Fitting a minibinder to the S1 domain of RRP5

A binder for this site has to cover exposed aromatic and aliphatic side chains while also accommodating the charged residues beside them. Shielding a greasy surface from water is usually favorable, but burying a charge without a partner is costly. The target is the S1 motif domain of the rRNA biogenesis protein RRP5 from Arabidopsis thaliana, and the design is a 78-residue minibinder.

Target sequence: GDILGGRISKILPGVGGLRVQLGPYVFGRVHFTEINDSWVPDPLDGFREGQFVKCKVLEISSSSKGTWQIELSLR

Starting binder: SEAEALLERGKRIAGASNTRAREAVSEVQEAHREGRISSRSAFHYARYIFRQNVTDPRRRARIERIFSRFARRQGYSQ

Here is the predicted structure of the unmutated complex.
Amino acid sequence: GDILGGRISKILPGVGGLRVQLGPYVFGRVHFTEINDSWVPDPLDGFREGQFVKCKVLEISSSSKGTWQIELSLR
Amino acid sequence: SEAEALLERGKRIAGASNTRAREAVSEVQEAHREGRISSRSAFHYARYIFRQNVTDPRRRARIERIFSRFARRQGYSQ
């Protein structure tokens, strides 16, 4: 539930969403369905790398590869 | 639900080789099942995903046909 600021490090084409850098070695992902409150056409349009975004933290977990996974929301 | 069944049918038509599309649609189904998005949004997200990731013309046409029929039944805009 925490609110964090970050910068878009990659726009993940198709259905990946946004990768957001929260710190030097800290990254999170905004899922495609978490970008807008509801469906809009071209939901990734208008975002750019380096853009500041305010994110809500949905979940922090560990992956099978031993890295932390941070799920974020722009909703 | 009817929306989740539609999405599952779309994944079957897309086929095993379209893992990216199938995984993304499964995440939409989960969001819908958890109440985070409406059936209307789930429909549109999934349609977008299939349009972006399924390149075989016959599979695309089949998926579009079932989505168009569903939209008509539900009163969604085409």
């Amino acid at each position: 539930g925490d609110i964090l600021g970050g910068r878009i490090s990659k726009i993940l084409p198709g259905v990946g969403g946004l990768r957001v850098q929260l710190g030097p070695y800290v990254f999170g992902r905004v899922h495609f369905t978490e970008i807008n409150d509801s469906w809009v056409p071209d939901p990734l349009d208008g975002f750019r790398e380096g853009q500041f975004v305010k994110c809500k933290v949905l979940e922090i977990s560990s992956s099978s590869k031993g890295t932390w996974q941070i799920e974020l929301s722009l909703r | 639900s009817e929306a989740e069944a539609l999405l599952e049918r779309g994944k079957r038509i897309a086929g095993a080789s379209n893992t990216r599309a199938r995984e993304a649609v499964s995440e939409v189904q989960e969001a819908h099942r958890e109440g985070r998005i409406s059936s209307r949004s789930a429909f549109h997200y999934a349609r977008y995903i299939f349009r972006q990731n399924v390149t075989d013309p016959r599979r695309r046409a089949r998926i579009e046909r079932i989505f168009s029929r569903f939209a008509r039944r539900q009163g969604y805009s085409q």

All structures and binding effects here are computed estimates that would need confirming by experiment.

At the start, the binder's second helix meets target Pro13, Val15 and His31, the following loop reaches target Glu34 and Arg75, and the third helix lies across a patch that includes target Phe32, Thr33 and Trp39. Each candidate makes one or two replacements in the incumbent, the best binder so far.

Would the glutamate 27 to alanine variant outcompete the incumbent for the target?

Result: No, it is predicted to lose. Binder Glu27 rests against target His31 and hydrogen bonds to it, whereas the alanine candidate has no reliable modelled placement. A lone methyl group may offer too little surface here.

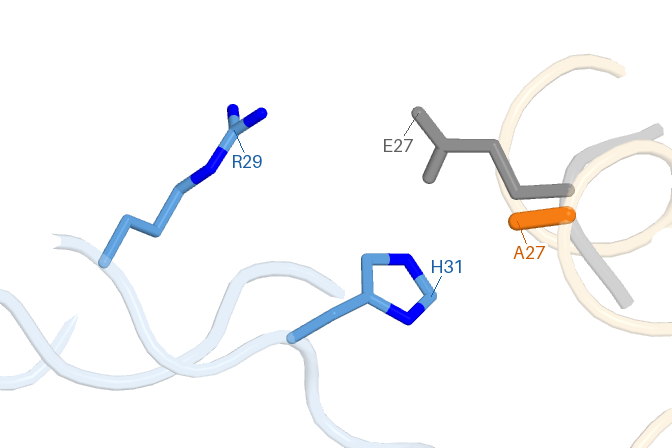
Glutamate 27 to alanine, with the old side chain in gray, the new one in orange, and target Arg29 and His31 in blue. Only one of the repeated predictions is pictured each time, with dashes for its possible hydrogen bonds; only those that persist from model to model count as bonds in the text.

Hypothetically, would serine 41 to phenylalanine make binding worse or better?

Result: Worse, by prediction. Binder Ser41, in the third helix, hydrogen bonds to the backbone of target Trp39. With phenylalanine the complex is uncertain, perhaps because the ring adds bulk and cannot make that bond.

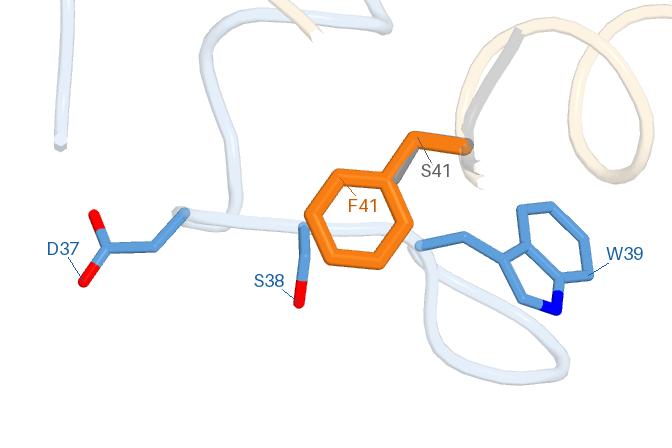
Serine 41 to phenylalanine, laid onto the earlier design's pose, with target Asp37, Ser38 and Trp39.

If glutamate 30 to arginine and serine 41 to aspartate were made together, would you call the binder stronger or weaker?

Result: Stronger, as computed, and both replacements carry forward. Binder Glu30 has no lasting contact, while Arg30 just grazes target Glu59. Binder Asp41 keeps the bond to the target's Trp39 backbone and adds packing against Ser38 and Trp39. Binder Glu27 also gains a salt bridge to target Arg29. Either replacement, or both, could account for the improvement.

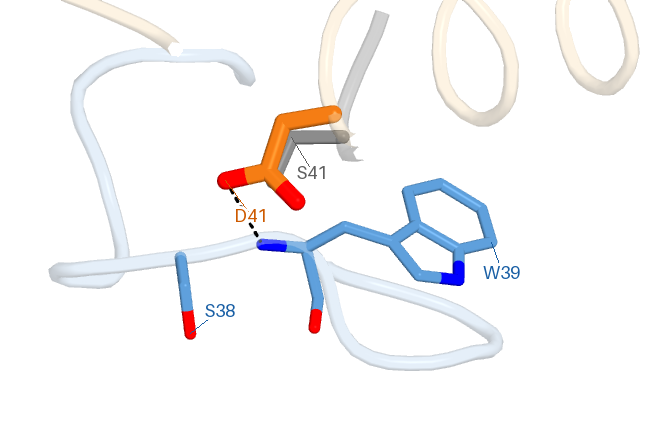
Serine 41 to aspartate, with target Ser38 and Trp39.

Would a candidate with arginine 36 to tyrosine beat the new incumbent?

Result: No, it is expected to lose by a wide margin. From the binder's loop, Arg36 forms a salt bridge with target Glu34 and a backbone hydrogen bond with target Arg75. The tyrosine candidate finds no convincing binding position, plausibly because a neutral ring cannot replace the charge pair.

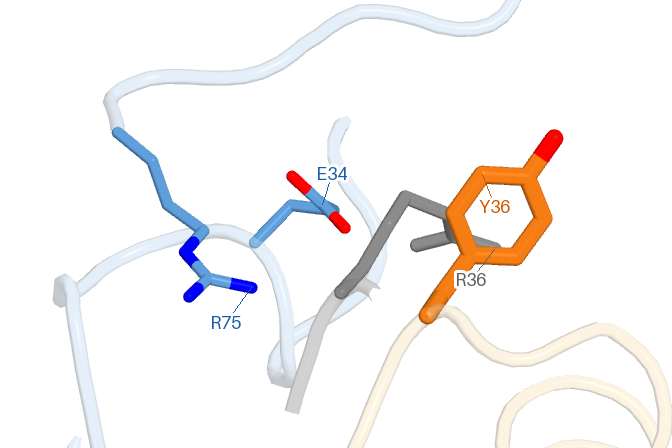
Arginine 36 to tyrosine, with target Glu34 and Arg75.

Would aspartate 41 to isoleucine make this design worse or better at binding?

Result: Much worse, the prediction says. Binder Asp41 sits against target Ser38 and Trp39 and bonds to the latter's backbone. Isoleucine leaves the placement unresolved, as phenylalanine does, which suggests that this stretch of target backbone needs a polar partner.

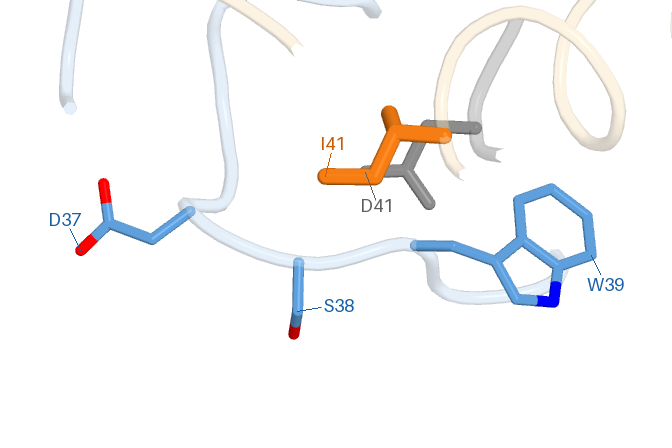
Aspartate 41 to isoleucine, with target Asp37, Ser38 and Trp39.

With glutamate 27 to valine, would you expect a stronger or weaker binder?

Result: Far stronger in the model, and Val27 joins the incumbent. This second-helix position gives up its salt bridge to target Arg29 but stays against target His31. Meanwhile, binder Arg30 gains a salt bridge to target Glu71, and binder Arg36 settles against target Leu58, though it also nears the like charge of target Arg75. A compact nonpolar side chain may seat the helix better, so a salt bridge is not always worth keeping.

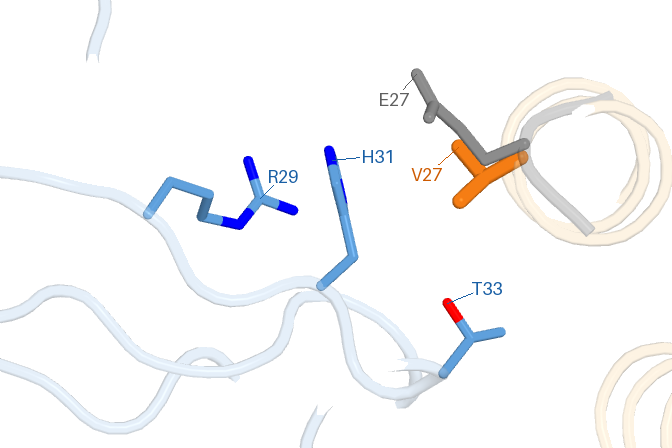
Glutamate 27 to valine, with target Arg29, His31 and Thr33.

Would the tyrosine 48 to aspartate variant outcompete the incumbent?

Result: Yes, by a large predicted margin, so Asp48 is kept. In the binder's third helix, Tyr48 contacts target Val15, Trp39 and Pro43. Aspartate touches only Trp39 but adds a hydrogen bond to it. Binder Ala24 and Val27 now reach target Phe32, and binder Ala31 meets target Thr33, while binder Ile49 leaves target Val15. Removing the large ring may let the second helix close onto the target.

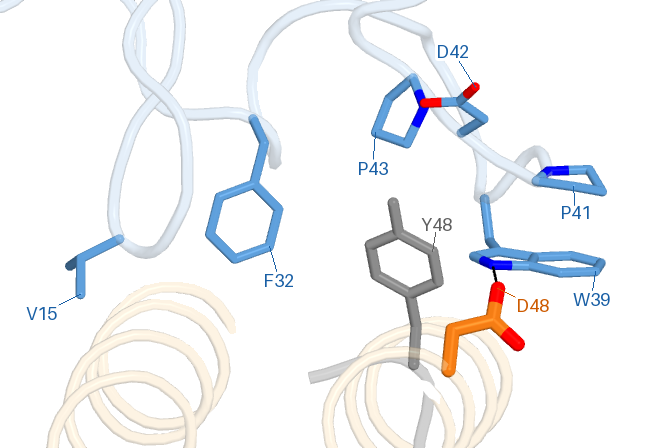
Tyrosine 48 to aspartate, with target Val15, Phe32, Trp39, Pro41, Asp42 and Pro43.

Hypothetically, would valine 27 to alanine hurt binding or help it?

Result: It is computed to hurt badly. Alanine still touches target His31 but lacks valine's contact with target Phe32, and binder Ala31 parts from target Thr33. Valine's branch appears to be what spans the two rings.

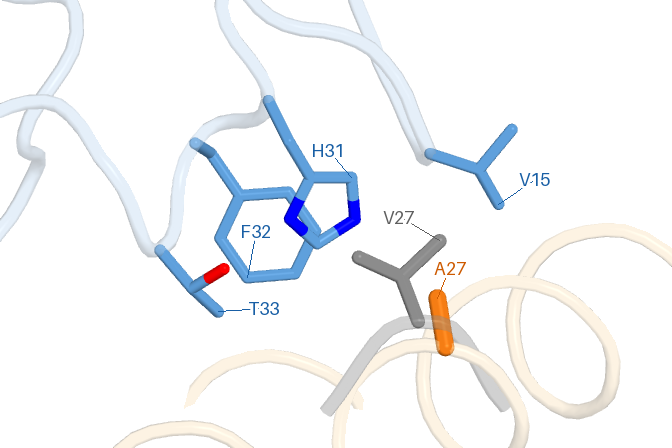
Valine 27 to alanine, with target Val15, His31, Phe32 and Thr33.

If alanine 24 to tryptophan came with arginine 30 to glutamine, would the binder be stronger or weaker?

Result: Far weaker, as modelled. In the incumbent, Ala24 lies against target Phe32 and Arg30 pairs with target Glu59 and Glu71. The candidate sits in a different orientation, where neither new residue holds a contact. Crowding by tryptophan and the loss of charge are both plausible causes, and this pair cannot separate them.

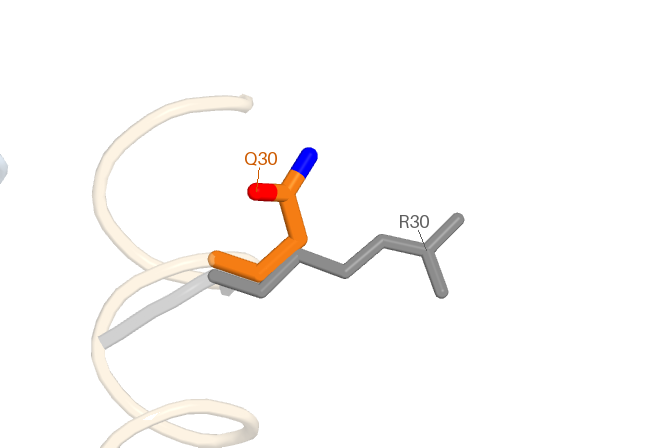
Arginine 30 to glutamine, with the old binder laid onto the new pose and no target residue near enough to draw.

Would arginine 20 to proline, together with aspartate 41 to threonine, outcompete the incumbent?

Result: No, a heavy loss is predicted. Binder Arg20 rests on target Gly14, whereas proline only brushes target Val15. Binder Thr41 stays against target Trp39 but loses the backbone bond and target Ser38. The binder shifts, separating its Ala24 from target Phe32 and its Tyr45 from target Thr33. Proline may disturb the second helix, but the missing bond could matter as much.

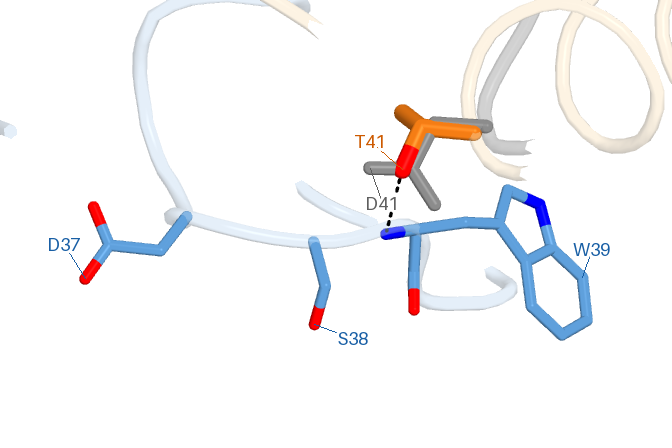
Aspartate 41 to threonine, with target Asp37, Ser38 and Trp39.

Would alanine 31 to isoleucine make for worse binding or better?

Result: Far worse, by calculation. Both side chains touch target Thr33, but with isoleucine, binder Ala24, Val27 and Val28 all lose target Phe32. Binder Ile49 regains target Val15, evidently without making up the difference. The larger residue probably props the second helix away from the ring.

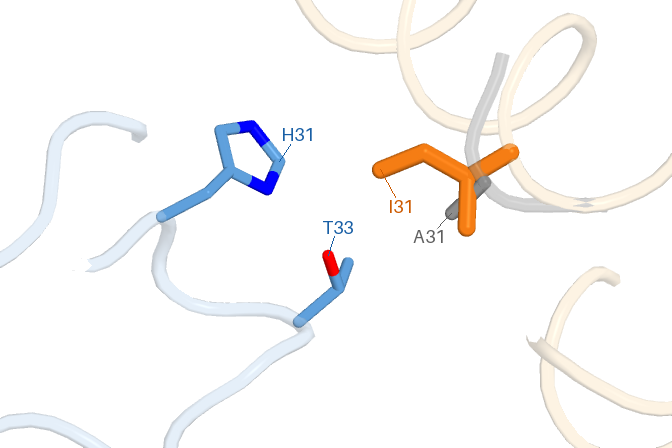
Alanine 31 to isoleucine, with target His31 and Thr33.

If arginine 36 to asparagine were made, would you call the binder stronger or weaker?

Result: Much weaker, by prediction. Asparagine keeps the backbone bond to target Arg75 and removes the nearby like charge, but gives up target Glu34 and Leu58. Binder Val27, Arg30 and Ala31 also lose target Phe32, Glu59 and Thr33, respectively. Arginine's reach and salt bridge seem to outweigh any repulsion.

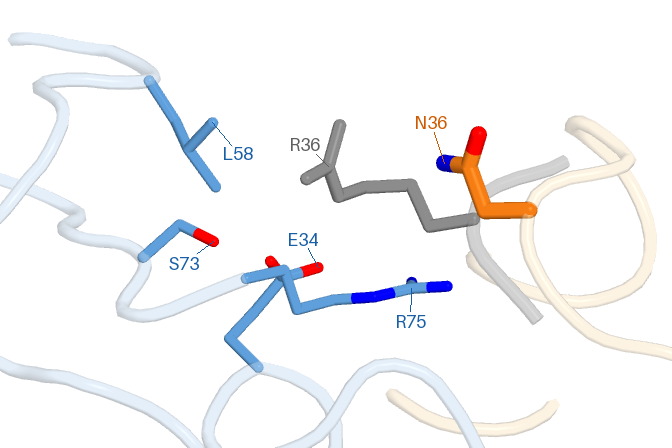
Arginine 36 to asparagine, with target Glu34, Leu58, Ser73 and Arg75.

Would the histidine 44 to arginine variant win against the incumbent?

Result: No, it is expected to lose. Either residue lies against target Trp39 from the binder's third helix, so the contacts do not explain the difference.

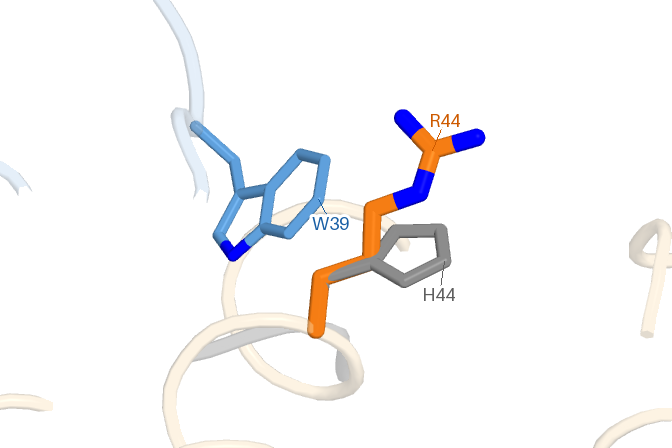
Histidine 44 to arginine, with target Trp39.

Hypothetically, would glutamate 23 to phenylalanine plus aspartate 41 to threonine worsen binding or improve it?

Result: Predicted binding worsens sharply. Binder Glu23, in the second helix, leans on target Val15, which phenylalanine only skims. Binder Thr41 again loses target Ser38 and the bond to the Trp39 backbone, and binder Tyr45 again leaves target Thr33. The repetition casts suspicion on threonine, though neither pairing isolates it.

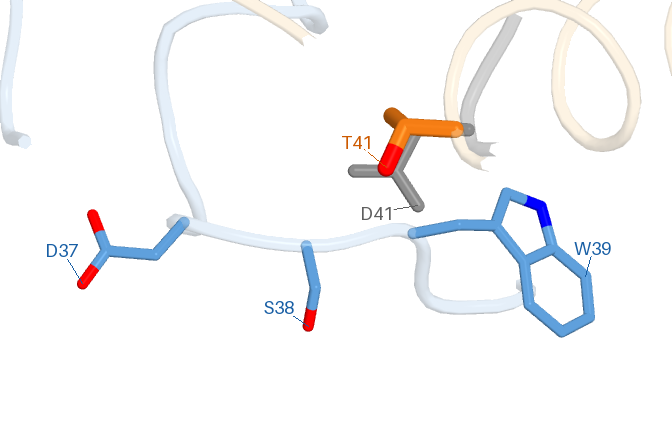
Aspartate 41 to threonine, beside target Asp37, Ser38 and Trp39.

Would alanine 24 to valine give a stronger or weaker binder?

Result: Weaker, in the model. Valine keeps alanine's contact with target Phe32 and adds target Val15, so contacts alone do not account for the drop. A tight fit, or valine's lower preference for helices, might.

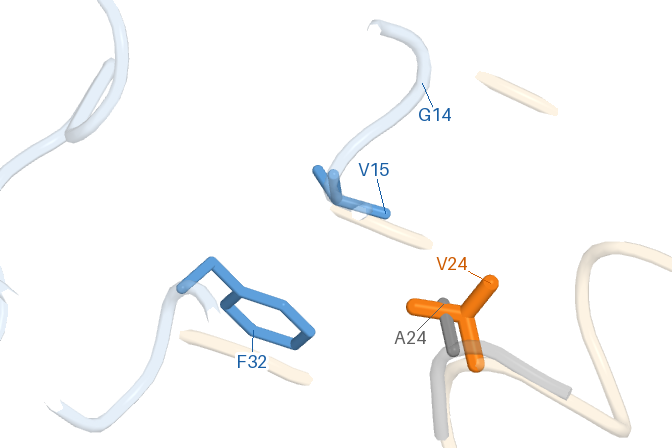
Alanine 24 to valine, with target Gly14, Val15 and Phe32.

Would a candidate combining alanine 24 to glutamate and histidine 44 to valine outcompete the incumbent?

Result: No, it is computed to fall far behind. Binder Ala24 and His44 cover target Phe32 and Trp39, respectively, and no trustworthy complex emerges once both are replaced. A charge beside the phenyl ring could be costly, as could poorer coverage of the tryptophan.

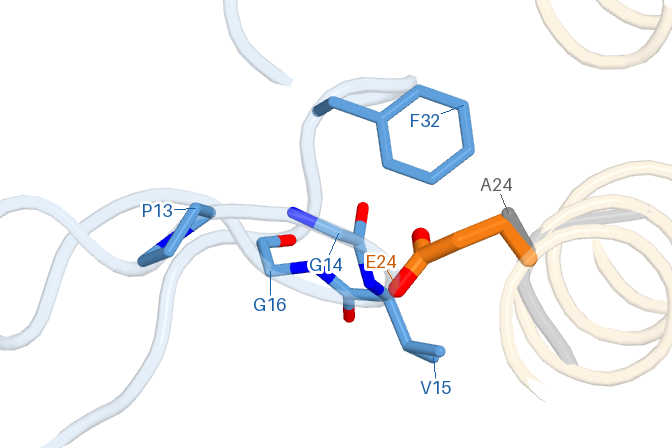
Alanine 24 to glutamate, laid onto the earlier design's pose, with target Pro13, Gly14, Val15, Gly16 and Phe32.

Would glutamate 23 to phenylalanine with arginine 36 to tyrosine make binding worse or better?

Result: Far worse, as predicted. In the incumbent, Glu23 meets target Val15, and Arg36 engages target Glu34, Leu58 and Arg75. The candidate cannot be placed with any certainty. Tyrosine 36 alone is very damaging in an earlier incumbent, so it may be enough to explain this outcome.

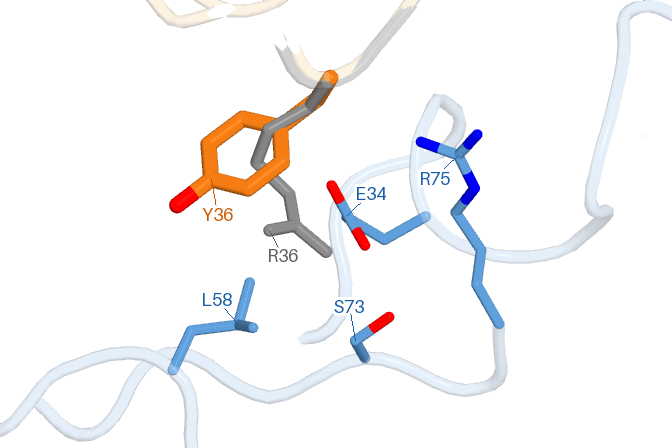
Arginine 36 to tyrosine, laid onto the earlier design's pose, with target Glu34, Leu58, Ser73 and Arg75.

If valine 27 to arginine were made, would the binder be stronger or weaker?

Result: Far weaker, as computed. Arginine keeps target His31 and pairs with target Glu71, but loses target Phe32 and approaches the positive charge of target Arg29. Binder Arg30 loses its own bridge to Glu71, while binder Ala24 and Ala31 leave target Phe32 and Thr33. The new salt bridge seems merely to displace an existing one, at the expense of packing.

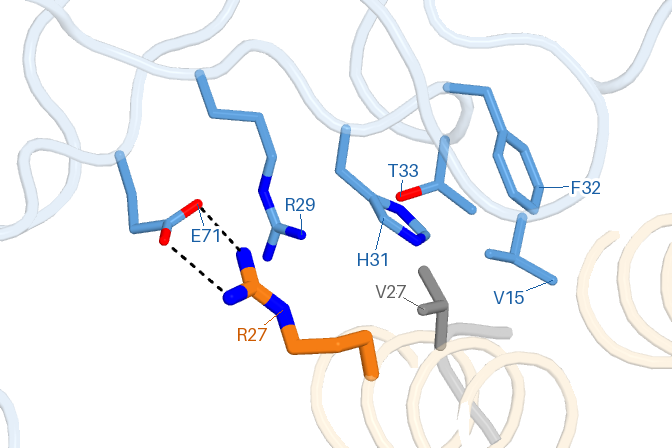
Valine 27 to arginine, with target Val15, Arg29, His31, Phe32, Thr33 and Glu71.

The best design in the series carries glutamate 27 to valine, glutamate 30 to arginine, serine 41 to aspartate and tyrosine 48 to aspartate. It is predicted to bind far better than the start, with a confidently modelled interface.

Final binder: SEAEALLERGKRIAGASNTRAREAVSVVQRAHREGRISSRDAFHYARDIFRQNVTDPRRRARIERIFSRFARRQGYSQ

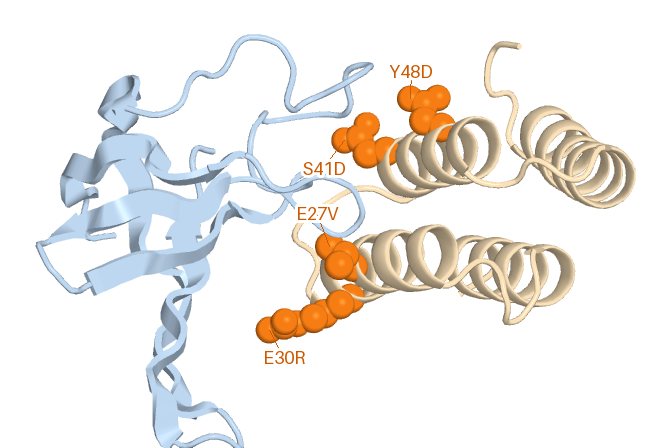
The whole final complex, with the target in pale blue, the binder in pale orange, and side chains that differ from the start as orange spheres.

The predictions favor a close, nonpolar fit over target His31, Phe32 and Thr33. On the binder's second helix, that means alanines at 24 and 31 and valine at 27, supported by binder Val28, Ile37, Tyr45 and Ile49, which are not varied here. Around target Trp39, they favor histidine at binder position 44 and short hydrogen-bonding side chains at 41 and 48, with aspartate at both in the best design. The target's acidic residues are met by long, positive side chains: binder Arg36 for target Glu34, and binder Arg30 for target Glu59 and Glu71, although Arg30 is never tested alone.

The same predictions argue against extra bulk at binder positions 24 and 31, alanine or a charge at 27, hydrophobic residues at 41, tyrosine at 48, and giving up the arginine at 36. They tend to favor side chains that let the rest of the interface sit close, even at the cost of a contact of their own.